Mutating a helical minibinder against a fungal LAMTOR5

An exposed phenylalanine is the landmark of this site, sitting on a helix beside a valine-rich sheet with acidic loops nearby. It belongs to the target, late endosomal/lysosomal adaptor and MAPK and MTOR activator 5 from Pezizales. Nothing here is measured: every structure and every effect is a prediction.

Target sequence: MDPSAITRFLDGVMASPSVSGAILINAQDGLCLGATGKAREDDAPQLLVASRKACDQDGVGCVQIRGGKVSLQLGEKVLVGVFKDV

Starting binder, 93 residues: SRRRESARRFLRYVDRFRRNDRNVSNRLFDALKKVASILMRAAERGFTGEDEEEFERLLEEIRREGDGVDEDALILLKIFAKLFLFESSIFDQ

The predicted pose of the binder on its target:
């Protein structure tokens, strides 16, 4: 997977208002593909586990980690976590 | 296909967003529908450099037209489209 493509994706997510962090996770093995802002690479295992119960049939969910809210979107092979300031 | 169904789901989210938020302008709605068209083409025929340029222009238009709307709903739509196209680029190679 192209590291520049991951960076551009995460930068695009961070451009949205009220977003304070973003993380991209391989949904099959839980490997963090990249993390920025308030997201940490070591958030990936917890977020993947949480996504299995928190995401609906459309792959959309929300969880709390480290006292903050993280919006989740599960794609076919990739999980995105979006950290918000609210 | 799963990708086509996912692109149709995006359009359903766009329609729901317009119904639920009175601040969604005709221009914002039209921009989001154009994004849906890009997702449908990517699911069927692939994602071209021209489509990528159009997508980036549409994201900027959505940013400009998104003042006053439900920000969480708009972020969800933008991330959905970005994730869809990101996965299309890694799977279609």
């Amino acid at each position: 997977m192209d590291p520049s493509a991951i960076t551009r994706f995460l930068d695009g997510v961070m451009a949205s208002p009220s977003v304070s962090g973003a993380i991209l996770i391989n949904a099959q093995d839980g490997l963090c593909l990249g993390a920025t802002g308030k997201a940490r690479e070591d958030d990936a295992p917890q977020l993947l586990v949480a996504s299995r119960k928190a995401c609906d049939q459309d792959g959309v969910g929300c969880v709390q980690i480290r006292g903050g809210k993280v919006s989740l979107q599960l794609g076919e092979k990739v999980l995105v976590g979006v950290f918000k300031d609210v | 296909s799963r990708r086509r169904e996912s692109a149709r789901r995006f359009l359903r989210y766009v329609d729901r967003f317009r119904r639920n938020d009175r601040n969604v302008s005709n221009r914002l709605f039209d921009a989001l529908k154009k994004v849906a068209s890009i997702l449908m083409r990517a699911a069927e025929r692939g994602f071209t450099g021209e489509d990528e340029e159009e997508f980036e222009r549409l994201l900027e238009e959505i940013r400009r037209e998104g003042d006053g709307v439900d920000e969480d709903a708009l972020i969800l739509l933008k991330i959905f489209a970005k994730l869809f196209l990101f996965e299309s680029s890694i799977f279609d190679q």

The binder lays helix 4 across target Phe9 and the sheet, while helix 1 reaches target Asp58 and Glu76. Each design is made from, and compared with, the best so far, the incumbent. Mutations always refer to the binder.

Under Leu76Phe + Ile79Met + Glu87Ala, predicted affinity drops sharply. In the incumbent, these helix 4 residues meet target Gln73, Val13 and the Gly75 to Val78 turn, where the glutamate hydrogen bonds to the backbone. Alanine cannot make those side-chain bonds, but the mutant has no reliable pose, so the blame stays shared.

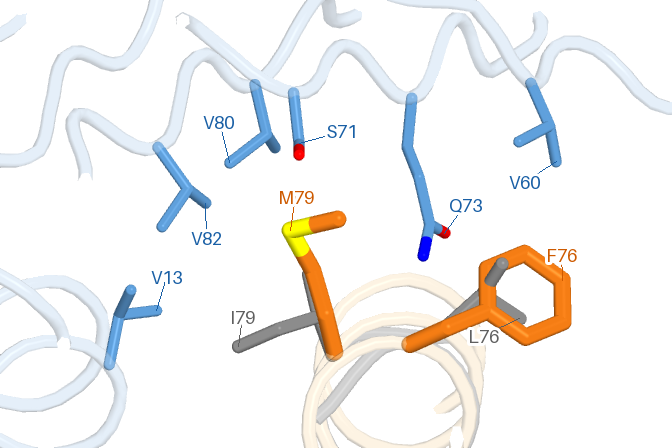
Ile79Met and Leu76Phe near target Val13, Val60 and Gln73, with old side chains gray, new ones orange and target residues blue. Here and below, any dashes link polar atoms that lie close in one sampled model; the text follows the consensus of the predictions, so the two can differ.

The thing to know about Lys82His is that it strengthens the predicted interaction. Both side chains lie against target Phe9 and Gly12. A compact ring may suit this flat, uncharged patch better than a flexible lysine, though the similar contacts leave that unsettled. This becomes the incumbent.

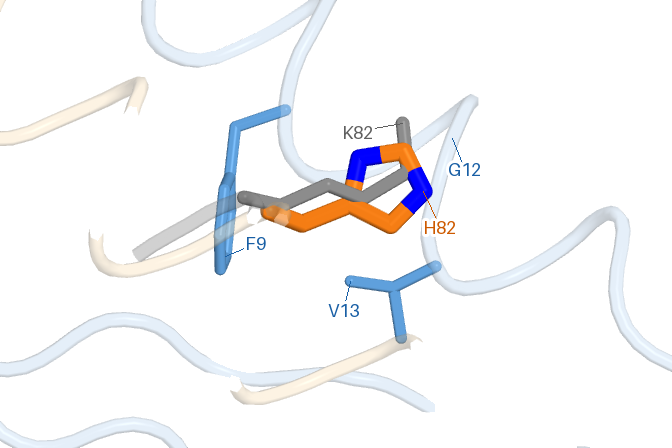
Lys82His beside target Phe9, Gly12 and Val13.

Here Arg2Gln + Phe86Trp + Glu87Arg greatly lowers predicted binding. Binder Arg2 pairs with target Glu76, and binder Phe86 nestles among target Ala5, Ile6, Phe9, Leu24 and Val78. Tryptophan may crowd that pocket, and arginine is a poor partner for the turn's backbone NH groups. With no credible complex, neither idea can be checked.

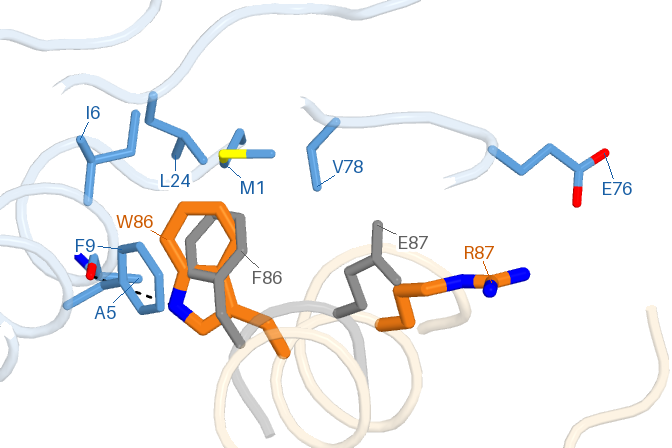
Phe86Trp and Glu87Arg with target Ile6, Phe9, Glu76 and Val78.

The Leu76Arg variant is predicted to bind about as well. Leucine's backbone hydrogen bond to target Gln73 gives way to arginine contacts with target Val60 and Ser71 and bonds to the backbone of target Gly61 and Leu72. Losing the link from binder Arg2 to target Glu76 may offset this. The incumbent stays.

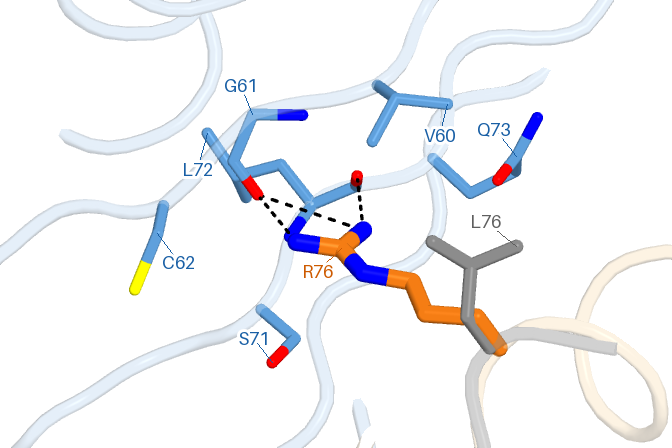
Leu76Arg among target Val60, Gly61, Ser71 and Leu72.

Under Leu83Asn, modelled affinity moves upward. In the incumbent, this leucine in the middle of helix 4 rests against target Gln73. Asparagine hydrogen bonds to that residue and to the backbone of target Val78 while touching target Phe9 and Val80, so its amide probably satisfies polar groups within a greasy patch. Helix 1 also changes partners, with binder Arg3, Arg12 and Arg16 pairing with target Glu76, Asp58 and Asp56, respectively. The mutation is kept.

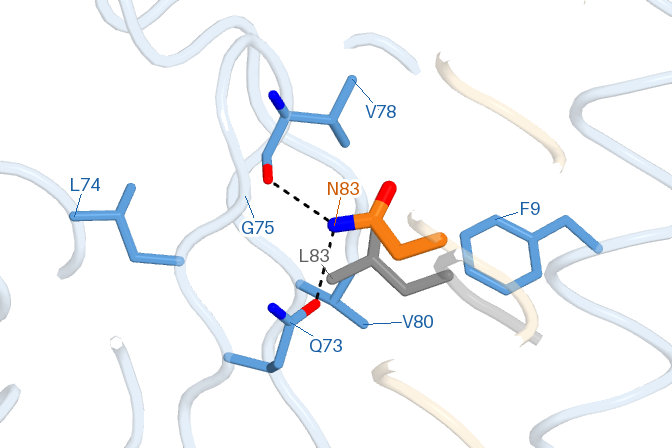
Leu83Asn with target Phe9, Gln73, Val78 and Val80.

The thing about Arg63Lys + Phe80Met + Asp92Tyr is that it weakens the modelled interaction. Binder position 63, on helix 3, stays clear of the target. Methionine touches target Gln73 as phenylalanine does, and tyrosine adds a hydrogen bond to target Glu76. However, binder Arg16 loses its salt bridges to target Asp56 and Asp58, which may be the cost.

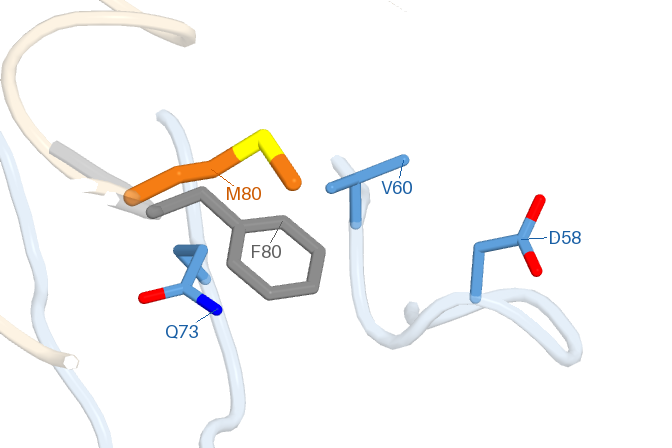
Phe80Met near target Asp58, Val60 and Gln73.

Here Arg9Glu + Arg16Phe + Ile90Val lowers expected binding severely, leaving no dependable pose. The helix 1 arginines normally engage the target's Asp56 to Asp58 loop, and the isoleucine touches target Met1. Removing positive charge and adding negative charge opposite an acidic loop is a plausible cause.

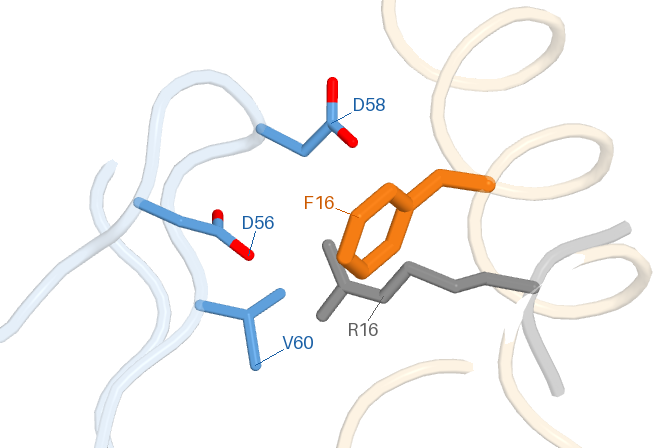
Arg16Phe facing target Asp56, Asp58 and Val60.

The Tyr13Val + Arg63Lys + Ile79Thr variant is predicted to bind better. On helix 1, valine keeps tyrosine's contact with target Val60 and adds target Asp58. Threonine keeps isoleucine's contacts with target Val80 and Val82 but leaves target Val13, while the lysine remains off the interface. Smaller side chains may let the helices settle closer, since binder Leu76 now reaches target Val60 and binder Lys78 bonds to target Ser16. All three carry forward, with no separate credit.

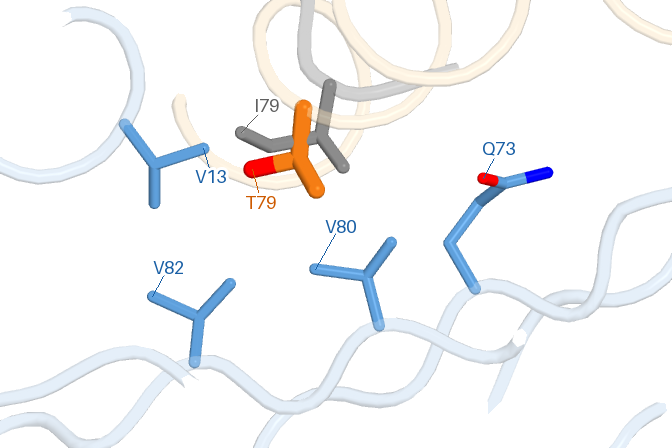
Ile79Thr with target Val13, Gln73, Val80 and Val82.

Under Leu76Arg, applied to this newer incumbent, predicted affinity moves downward. Leucine now sits against target Val60 and Gln73, whereas arginine touches only target Ser71, and binder Phe80 also loses target Val60. The earlier neutral swap probably costs something now because leucine has good packing to give up.

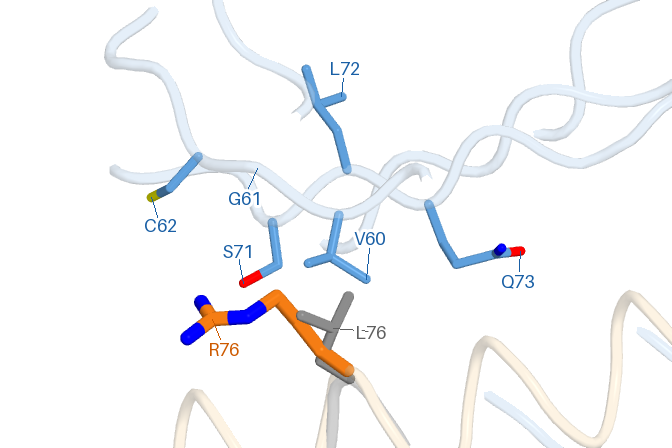
Leu76Arg near target Val60, Ser71 and Gln73.

The thing to know about Phe47Leu + Leu85Ile + Asp92Tyr is that it strengthens predicted binding. Binder positions 47, in a loop, and 85, on helix 4, have no lasting target contact before or after. Near the binder's C-terminus, tyrosine replaces an unengaged aspartate, bonding to target Glu76 and leaning on target Lys77. That is the visible gain, but the same tyrosine appears in an earlier losing design, so its share is uncertain. This is the new incumbent.

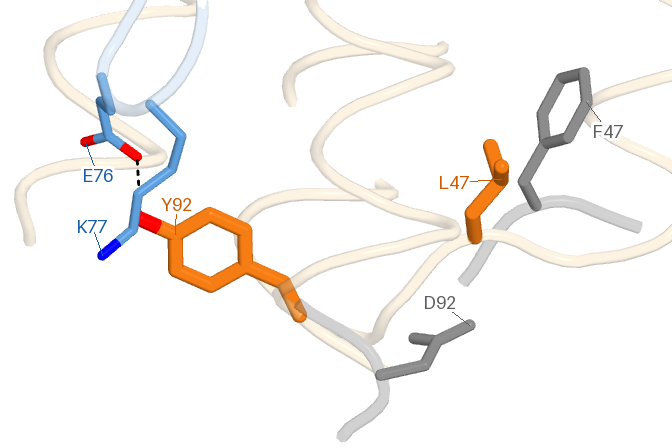
Asp92Tyr and Phe47Leu, shown with target Glu76 and Lys77.

Here Arg9Lys + Val13Pro + Ile75Ala sharply lowers modelled binding. Lysine only grazes target Gln57, whose backbone the arginine bonds to. Proline loses valine's contacts with target Asp58 and Val60 and may distort helix 1. Alanine is too short to replace isoleucine against target Ser16, Val19 and Lys84. Any of these could contribute.

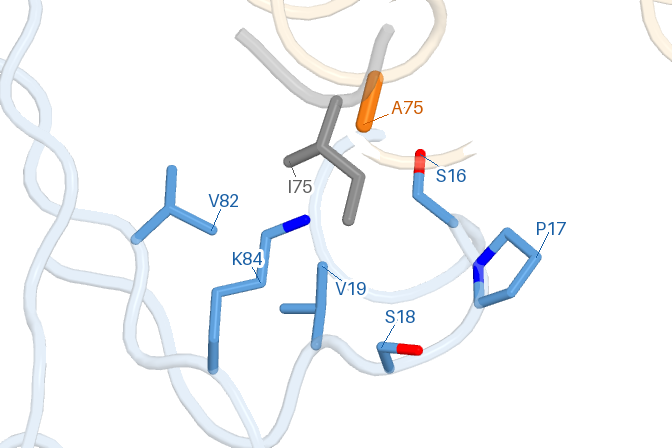
Ile75Ala beside target Ser16, Val19 and Lys84.

The Arg3Leu + Asp72Asn + Lys78Thr variant is expected to bind worse. Leucine gives up arginine's salt bridge to target Glu76, asparagine touches target Lys84 but no longer pairs by charge with it or target Lys69, and threonine hardly reaches target Ser16. Binder Arg9 takes up target Glu76, apparently without making up the difference.

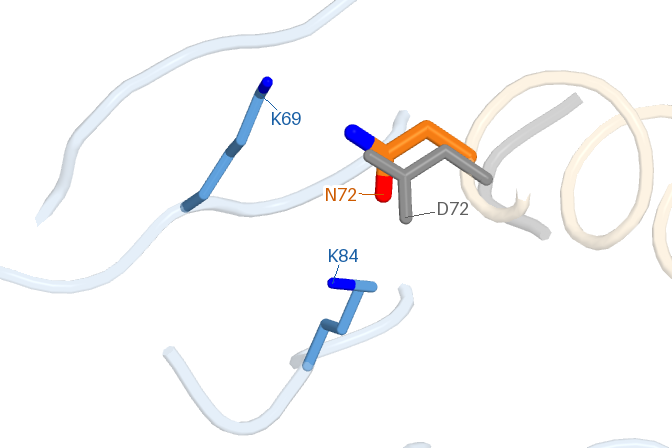
Asp72Asn with target Lys69 and Lys84.

Under Arg9Lys + Arg16Phe + Glu71Asn, computed affinity falls steeply, and no trustworthy pose emerges. Besides altering the arginines at the target's acidic loop, this removes a helix 4 glutamate that bonds to target Ser18 and pairs with target Lys84. Separate edges of the interface are disturbed at once.

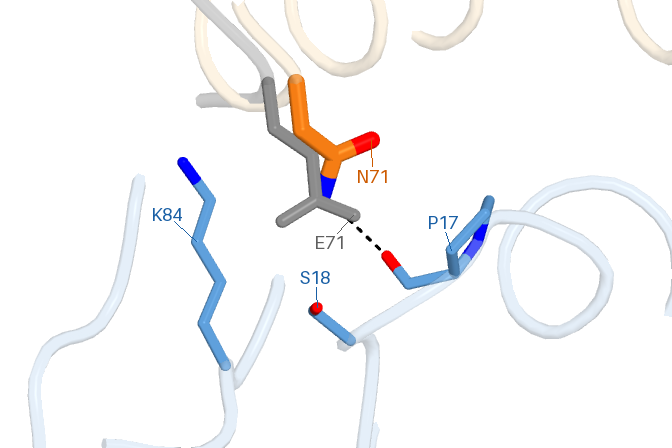
Glu71Asn near target Pro17, Ser18 and Lys84.

The thing about Asp72Gln is that it leaves the predicted interaction essentially alone. Aspartate's salt bridges to target Lys69 and Lys84 are traded for hydrogen bonds to target Lys69 and Ser71. The charge therefore looks dispensable, hinting that the earlier loss with Asp72Asn owes more to its companions. The incumbent keeps aspartate.

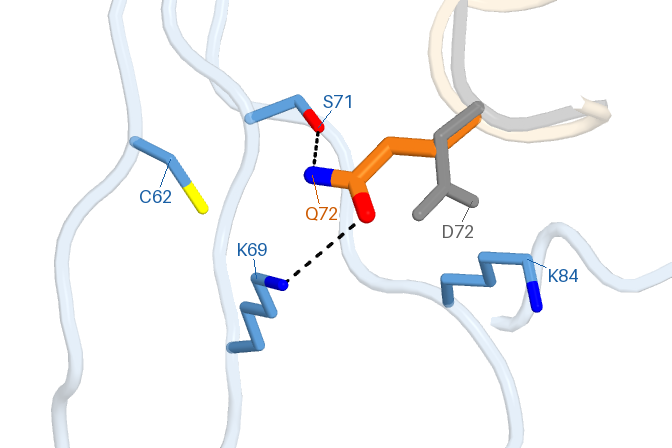
Asp72Gln among target Lys69, Ser71 and Lys84.

Here Leu76Gly lowers predicted binding. Glycine abandons leucine's contacts with target Val60 and Gln73, and binder Phe80 again slips off target Val60. Glycine may also loosen the helix, but together with the arginine result this suggests that nonpolar packing matters here.

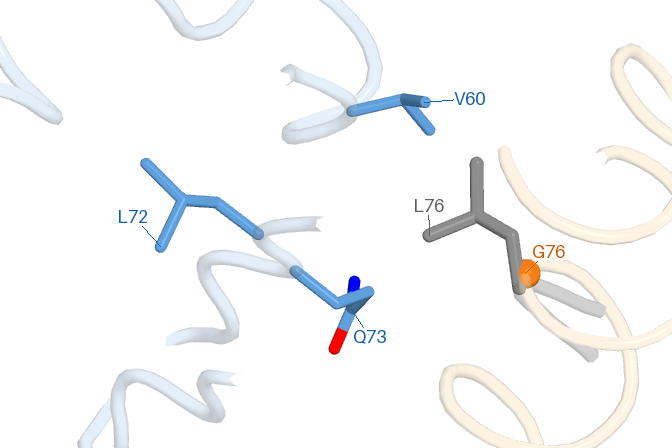
Leu76Gly with target Val60, Leu72 and Gln73.

The Arg16Gly variant is predicted to bind far worse. The salt bridges to target Asp56 and Asp58 vanish, and binder Arg3 and Arg12 lose contacts too, suggesting that this arginine positions all of helix 1. Glycine's flexibility may contribute, but both designs containing Arg16Phe also fare very badly.

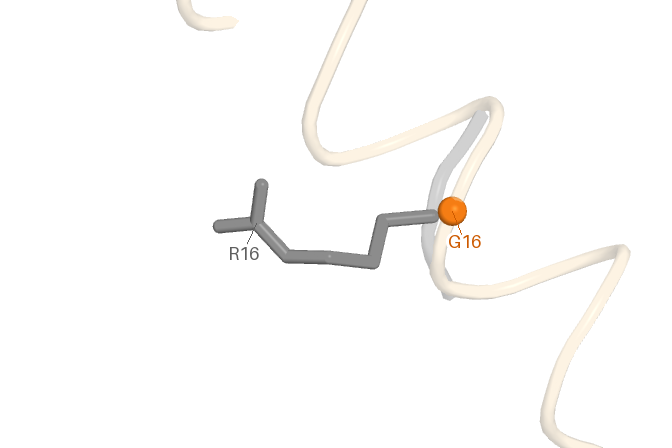
Arg16Gly, with the old binder laid onto the new pose and no target residue close enough to draw.

The best design overall carries Tyr13Val + Phe47Leu + Arg63Lys + Ile79Thr + Lys82His + Leu83Asn + Leu85Ile + Asp92Tyr. It is predicted to bind far better than the start, with a confidently modelled interface.

Final binder: SRRRESARRFLRVVDRFRRNDRNVSNRLFDALKKVASILMRAAERGLTGEDEEEFERLLEEIKREGDGVDEDALILLKTFAHNFIFESSIFYQ

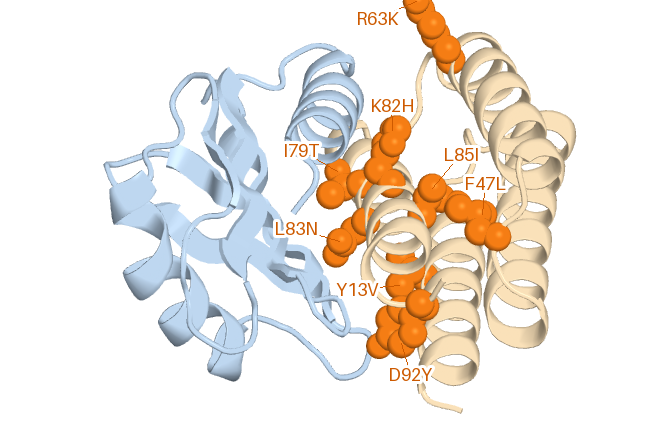
The final complex, with the target pale blue, the binder pale orange and side chains that differ from the start as orange spheres.

For this target, the predictions favor a binder with Arg16 facing the acidic loop, Leu76 against target Val60, His82 over target Phe9 and Gly12, and Asn83 bonding to target Gln73 and the target Val78 backbone. Single mutations support each of these choices. Binder position 72 accepts either aspartate or glutamine.

With less certainty, because they only change in groups, the predictions favor small side chains at binder positions 13 and 79, arginines at 3 and 9, Ile75 beside target Val19, Phe86 in the hydrophobic pocket, Glu87 on the backbone of the turn, and Tyr92 beside target Lys77. They argue against stripping positive charge from the contact face of helix 1, putting glycine or proline at helical contacts, and trading established nonpolar packing for a long charged side chain.